# A helical minibinder against a Cohaesibacter DUF4376 domain-containing protein

The starting design was a 64-residue minibinder that laid two helices and a C-terminal loop against a largely helical surface of its target, a DUF4376 domain-containing protein from Cohaesibacter.

Target sequence: MTITVDLSQLVTAETKASTALEAAKAKALATVTDQISAARGVLMTDLIGQEMIYLAKEQEAKDWQASESPDLADFPLMFAEVGITASTADELATVWLTMANQWRQTAASLEAIRLKSKSDIKSAASAEAVQSVVDAIEWPA

Starting binder: SSETFQRIVRKTMRKIPAAHREYERRVAAAGGDPTEPKRRRNRRLRELAREFRRDLRENGLFPL

A model of the two together, with the target as the first chain:
């Protein structure tokens, strides 16, 4: 007695499973991309109209700290803001550089999430594992 | 402080996946037409940006 297995049905089932997994990966990557883009917009897009000013402030602060005898008259943004955000130019430079570092750390955190999520999606062996990556995208406690 | 800043960032970031899920749900309900769901999502994202900046200001953190 011979039992015949229809190899075309087995190949079709494997093809359907592989196609479903690749579709799940593509959808998950699009979701991650959209969420990261939204996060960048929420946290950082308000900087677009002010980006030149923020870069200029950071540069003034760096130049101030690097100068041996800085003259505030040479630092127009610091001159305008001293006495408002901080009492002295030294303090103001520290405030500006600290905030610039926090924004850069935030940008780096978003990029790290994007890269890690993409890698984990690529490595996932099932549609369930793909969905788990998306659901677990790190909004750290 | 740095801890307060990061807490506000995390609070805001947690709301973004929900806004994206709502967008996807509305696109599906609209038969795949993203036009109005996209407007609603963008309005929600602008609200989140305003909340984020308000939270920073209320905690004495750098308003941009």
């Amino acid at each position: 007695m011979t039992i015949t297995v229809d190899l075309s049905q087995l190949v079709t089932a494997e093809t359907k499973a592989s196609t479903a997994l690749e579709a799940a990966k593509a959808k998950a990557l699009a979701t991650v991309t959209d969420q990261i883009s939204a996060a960048r917009g929420v946290l950082m897009t308000d900087l677009i109209g002010q980006e030149m000013i923020y870069l200029a402030k950071e540069q003034e602060a760096k130049d101030w700290q690097a100068s041996e005898s800085p003259d505030l008259a040479d630092f127009p943004l610091m001159f305008a803001e001293v006495g408002i955000t901080a009492s002295t130019a030294d303090e103001l430079a520290t405030v500006w550089l600290t905030m610039a570092n926090q924004w850069r750390q935030t940008a780096a955190s978003l990029e790290a999430i994007r890269l890690k999520s993409k890698s984990d999606i690529k490595s996932a062996a099932s549609a369930e594992a793909v969905q788990s990556v998306v659901d677990a995208i790190e909004w750290p406690a | 402080s740095s801890e307060t800043f990061q807490r506000i960032v995390r609070k805001t970031m947690r709301k973004i996946p929900a806004a994206h899920r709502e967008y996807e749900r509305r696109v599906a309900a609209a038969g795949g037409d993203p036009t109005e769901p996209k407007r609603r999502r963008n309005r929600r994202l602008r609200e989140l940006a305003r909340e984020f900046r308000r939270d920073l200001r209320e905690n004495g953190l750098f308003p941009l």

Binder helix 1 ran from F5, against target M99, Q102 and W103, to H20, against target D34 and Q35. Helix 2 covered target V42 and L43, and the loop reached target M99 and Y54. All structures and binding effects here are computed estimates that still await experimental testing.

Each variant was compared with the parent sequence, meaning the best design up to that point. Swaps always name binder residues.

## Helix 2 and the hydrophobic face

The first variant was T12->A + R14->Y + R53->Y. T12 had rested on target L43, R14 had no stable contact, and R53 formed a salt bridge with target D46. The variant's affinity was estimated to be lower than the parent's. It could not be placed reliably, and either the lost packing or the lost charge may have mattered.

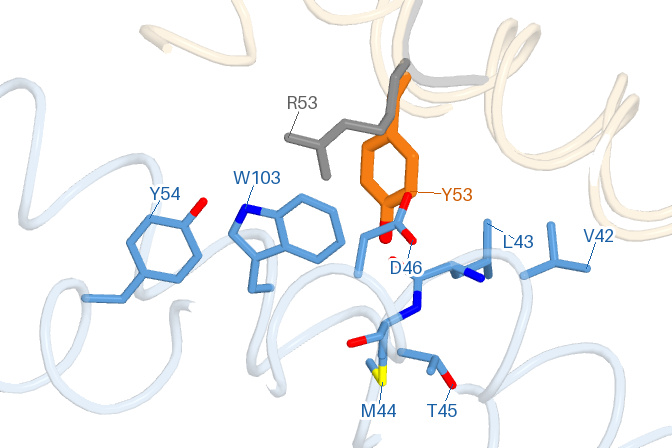
R53->Y near target D46 and Y54, overlaid on the parent's pose, with the old side chain gray, the new one orange and target residues blue. The close-ups each come from a single predicted structure, whose polar contacts are dashed; the description keeps to bonds found in a majority of the models.

L56->I altered a helix 2 residue that only grazed target W103. According to the prediction, the binder was no better or worse at holding the target. I56 made no lasting contact, suggesting that the original touch contributed little.

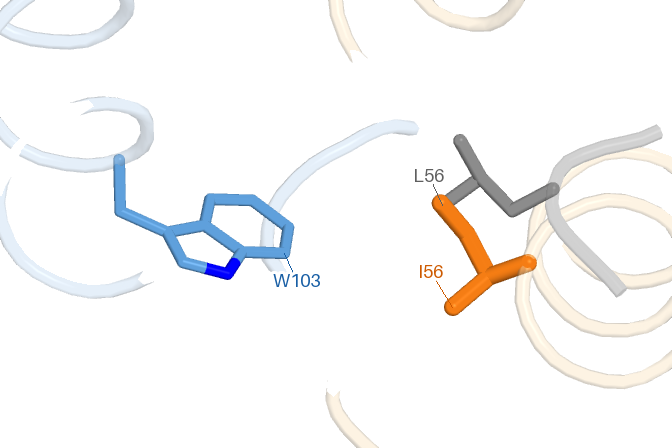
L56->I beside target W103.

R53->I replaced only the arginine paired with target D46. In its presence, predicted binding appeared diminished, and no dependable pose emerged. Isoleucine cannot offer a carboxylate either charge or hydrogen bonds, so the salt bridge probably helped position the starting design.

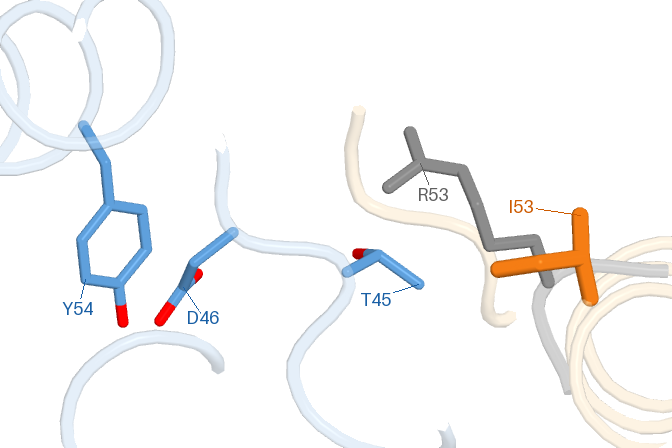
R53->I with target T45, D46 and Y54.

F5->R + R53->A changed that same arginine and the ring lying against target M99, Q102 and W103. The modelled association was disfavored relative to the parent's, with the pose left uncertain. Besides removing the bridge, this put a charge into a largely greasy site, plausibly a further cost.

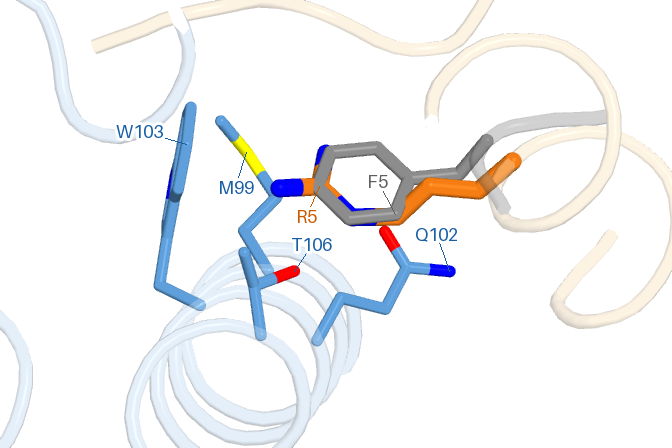
F5->R among target M99, Q102, W103 and T106.

## Helix 1 and the C-terminal loop

In Q6->T + V9->G + F62->Y, Q6 had brushed target Q102 and Q105, V9 had brushed target L43, and loop residue F62 had leaned on target M99. Placed in the parent sequence, these swaps shifted predicted binding unfavorably. No convincing complex resulted. Glycine may have loosened helix 1, though the swaps were not separated.

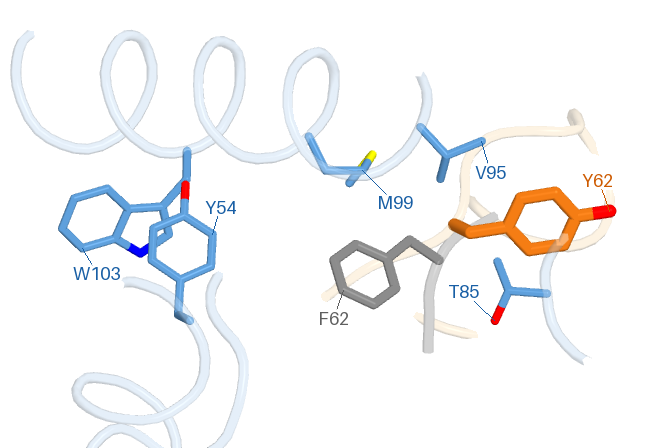
F62->Y near target Y54, V95, M99 and W103.

F5->L + M13->V + L64->I involved F5 in its site by target W103, M13 against target L43 and W139, and L64 against target Y54. Computed binding was lower, and the binder's position was unresolved. All the replacements were hydrophobic, so reach and shape probably counted as well as greasiness.

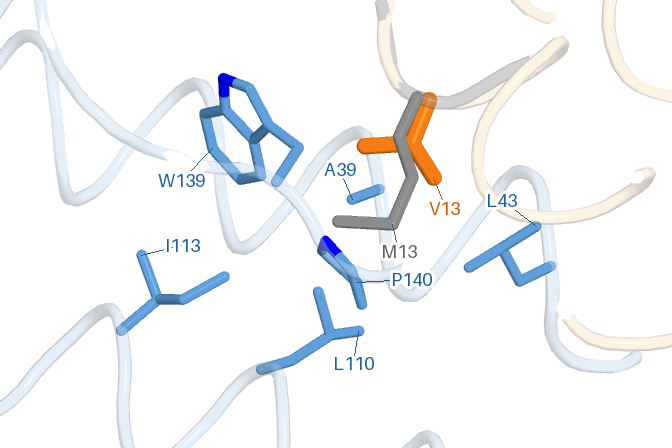
M13->V near target A39, L43, W139 and P140.

I16->R + L45->H + R53->D changed I16, on target A38, A39 and V42; L45, on target A38 and V42; and the arginine bridging to target D46. Affinity was estimated to be lower than the parent's, with no trustworthy pose. Polar groups over a nonpolar patch and an acid facing an acid were both plausible liabilities.

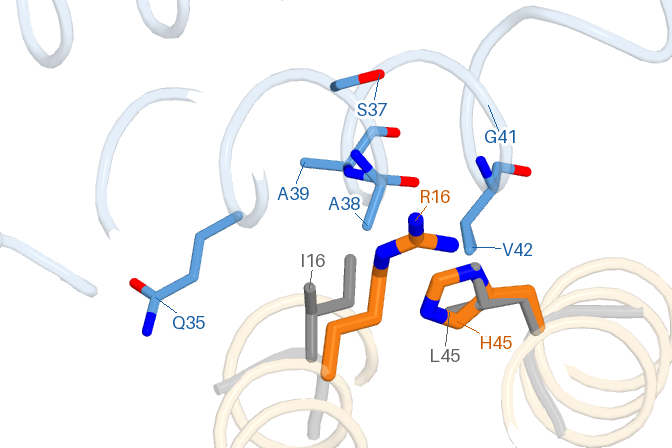
I16->R + L45->H overlaid on the parent's pose, around target A38, A39 and V42.

S2->K + Q6->D concerned residues that lightly touched target Q102 and, for Q6, target Q105 too. The prediction had the binder holding the target about as well as before. K2 skimmed both glutamines and D6 settled against target A141, so this edge apparently tolerated charge at that stage.

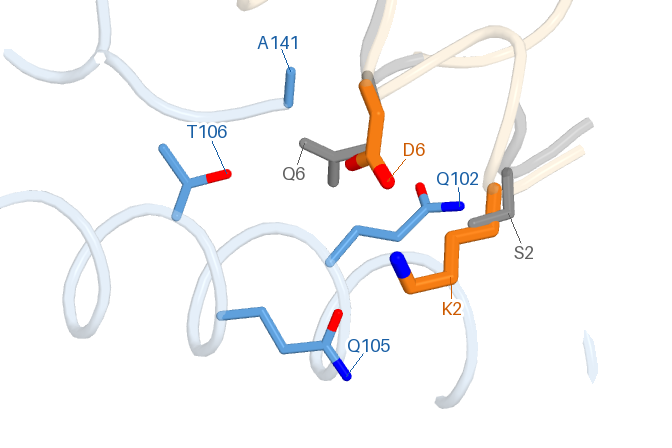
S2->K + Q6->D with target Q102, Q105, T106 and A141.

I16->V shortened the side chain covering target A38, A39 and V42. Modelled binding appeared essentially unaffected. Valine kept those contacts, and binder E24 gained a hydrogen bond to target T31. A smaller branched hydrophobe seemed sufficient, but the starting design remained the parent.

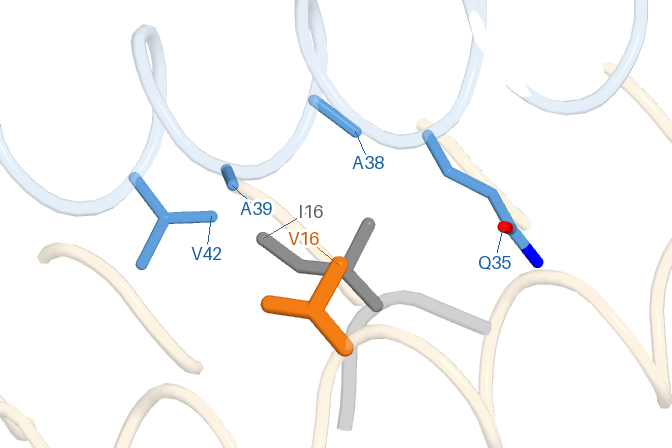
I16->V over target Q35, A38, A39 and V42.

E24->K + F62->P paired a helix 1 residue that just reached target T31 with the loop ring on target M99. The predicted association was strongly favored over the parent's, and this variant became the parent sequence. P62 still lay on target M99, while K24 sat near the like-charged target K27. These contacts did not explain the gain. Proline may have stiffened the loop, but neither swap was tested alone.

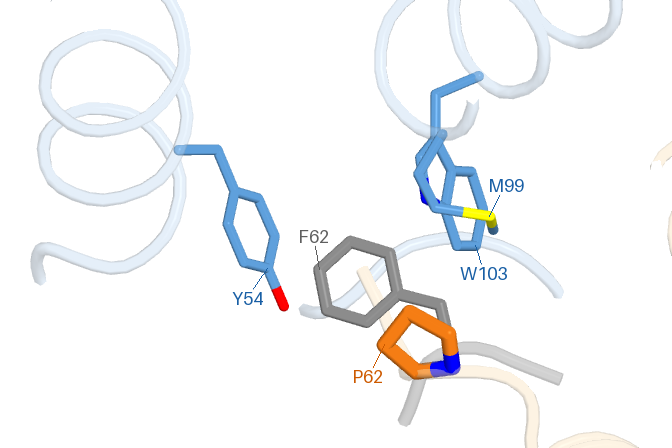
F62->P with target Y54, M99 and W103.

## The polar rim along helix 1

P17->Q replaced a proline within helix 1 that rested on target W139. The swap shifted computed binding favorably and was carried forward. Q17 kept that packing and hydrogen-bonded to target Q35 and W139. Elsewhere, binder R41 gained a salt bridge to target D34 and L61 reached target M99, although I16 left target A38. The new hydrogen bonds and a more regular helix probably both helped.

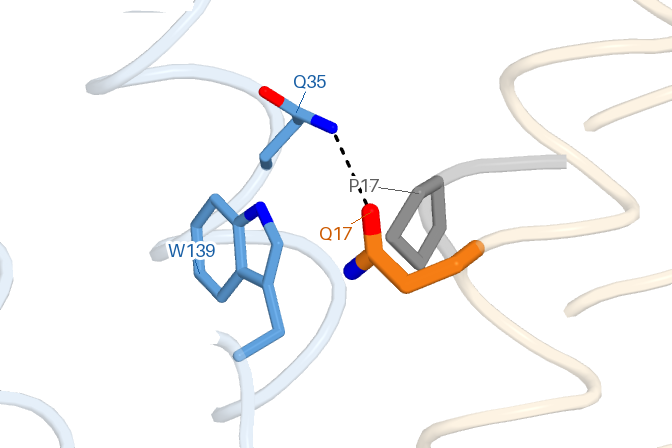
P17->Q with target Q35 and W139.

In Q6->S + H20->N + A49->I, Q6 had by now been hydrogen-bonded to target Q102, H20 lay on target Q35, and A49 faced target V42. Predicted binding was far lower, and no pose was credible. Serine may have been too short for the bond, or isoleucine too bulky against the target helix.

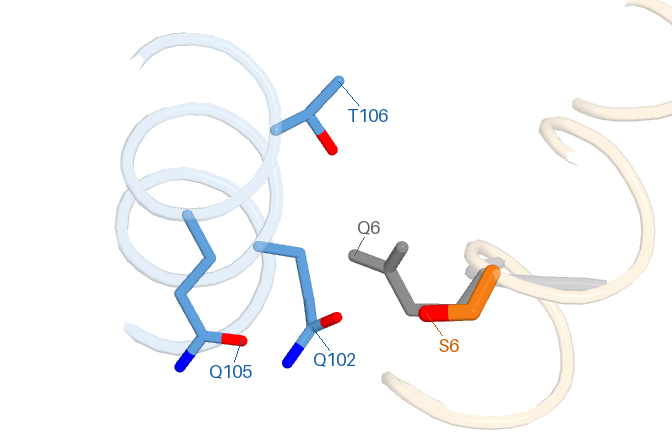
Q6->S overlaid on the parent's pose, near target Q102, Q105 and T106.

R10->N shortened a side chain lying against the target's terminal A141. Affinity was estimated to be lower than the parent's. N10 packed against target P140 and A141 and hydrogen-bonded to the latter's backbone, but binder S2 and Q6 lost their bonds to target Q102. The local gain seemed to come at the expense of the helix's N-terminal grip.

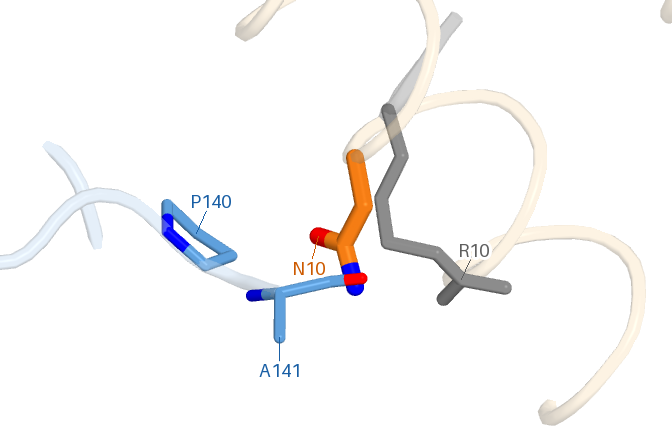
R10->N beside target P140 and A141.

Q17->R + H20->F changed the glutamine bonded to target Q35 and W139 and the histidine resting on target Q35. According to the prediction, the binder became much worse at holding the target. R17 formed a salt bridge with target E138, F20 lay on target Q35 and W139, and binder K24 bonded to the backbone of target D135. Binder S2 and Q6 again lost their bonds to target Q102, so the new contacts may have drawn helix 1 out of position.

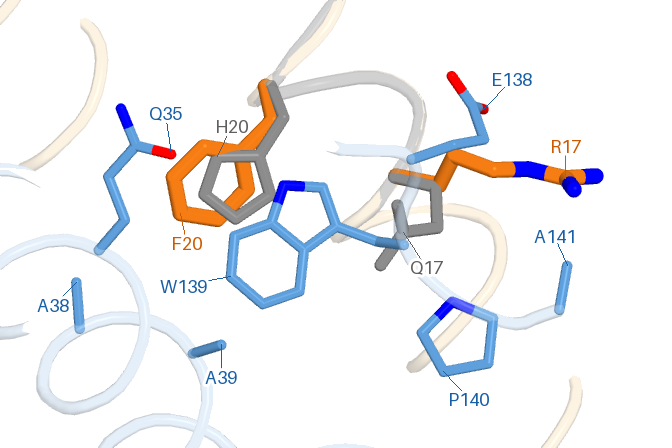
Q17->R + H20->F near target Q35, E138 and W139, with the parent laid onto the variant's pose.

## Both helices around target Q35 and V42

Q6->R + L48->A replaced the glutamine bonded to target Q102 and a leucine at the fringe of target V42. Modelled binding appeared sharply diminished. The binder shifted: R6 lay against target Q105, A48 still just reached target V42, F5 left target M99, and S2 left target Q102. Disruption of that N-terminal cluster was a likely cause, though either swap could have triggered it.

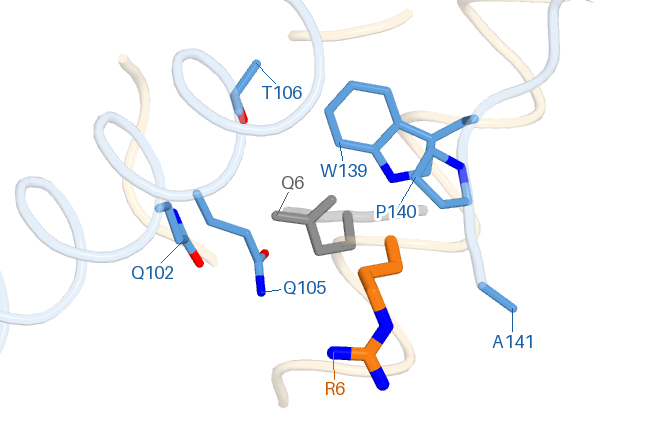
Q6->R with target Q102, Q105 and T106.

R41->Y + A49->V altered the arginine paired with target D34 and the alanine against target V42. The computed association was heavily disfavored relative to the parent's, and the binder found no reliable placement. As with isoleucine earlier, a branched residue at 49 may have crowded the interface, but the lost salt bridge confounded that reading.

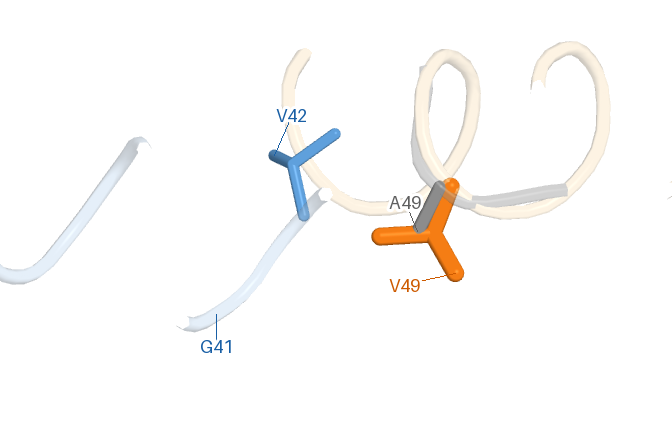
A49->V overlaid on the parent's pose, beside target G41 and V42.

Q17->R + H20->F + K24->E revisited the residues on target Q35 and W139 and reverted K24, which had no persistent contact in the parent. The combination shifted predicted binding favorably and became the parent sequence. R17 hydrogen-bonded to target Q35 and packed against target W139, F20 covered target D34, Q35 and A38, and E24 grazed target T31. Binder R41 lost its bridge to target D34.

Only position 24 distinguished this from the earlier Q17->R + H20->F variant, so glutamate made the difference in this background. It may have prevented the lysine's pull toward target D135, letting the arginine and the ring settle differently.

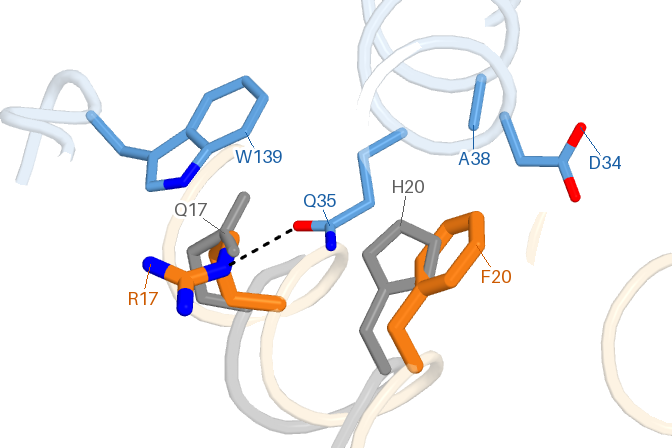
Q17->R + H20->F with target D34, Q35, A38 and W139.

R41->D + L48->R + F52->M changed residues in slight contact with target D34 and V42, respectively, along with the ring on target L43 and W103. Predicted binding was far lower, with no well-defined pose. Acid facing acid, charge beside a valine and the missing ring could each have contributed.

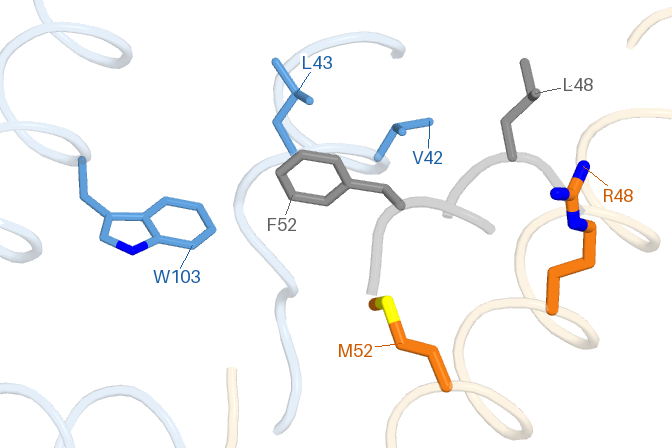
L48->R + F52->M overlaid on the parent's pose, near target V42, L43 and W103.

## What this target wants

The best design carried P17->R + H20->F + F62->P relative to the start. It had a confidently modelled interface and was predicted to bind far better.

Final binder: SSETFQRIVRKTMRKIRAAFREYERRVAAAGGDPTEPKRRRNRRLRELAREFRRDLRENGLPPL

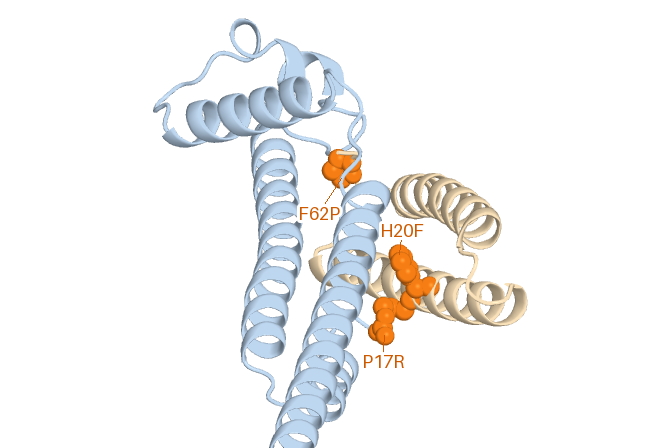
The final complex, with the target pale blue, the binder pale orange and side chains that differ from the start as orange spheres.

The predictions favored a hydrophobic center. Binder F5 and F52 lay against target W103, M13 spanned target L43 and W139, and I16, L45 and a small A49 covered target V42. In the loop, L61 and P62 met target M99, and L64 reached target Y54. Valine also served at 16, but variants that put charge into this center or enlarged A49 fared poorly, always alongside other swaps.

At the rim, the predictions favored binder S2 and Q6 hydrogen-bonding to target Q102, arginine over asparagine at 10, and a long polar residue rather than proline at 17, reaching target Q35 and W139. R17 with F20 was favored when 24 was glutamate, but not lysine. R53 appeared worth keeping, although its bridge to target D46 was not among the final contacts. Above all, the predictions argued against gaining contacts near the target's C-terminus at the cost of the hold on target Q102.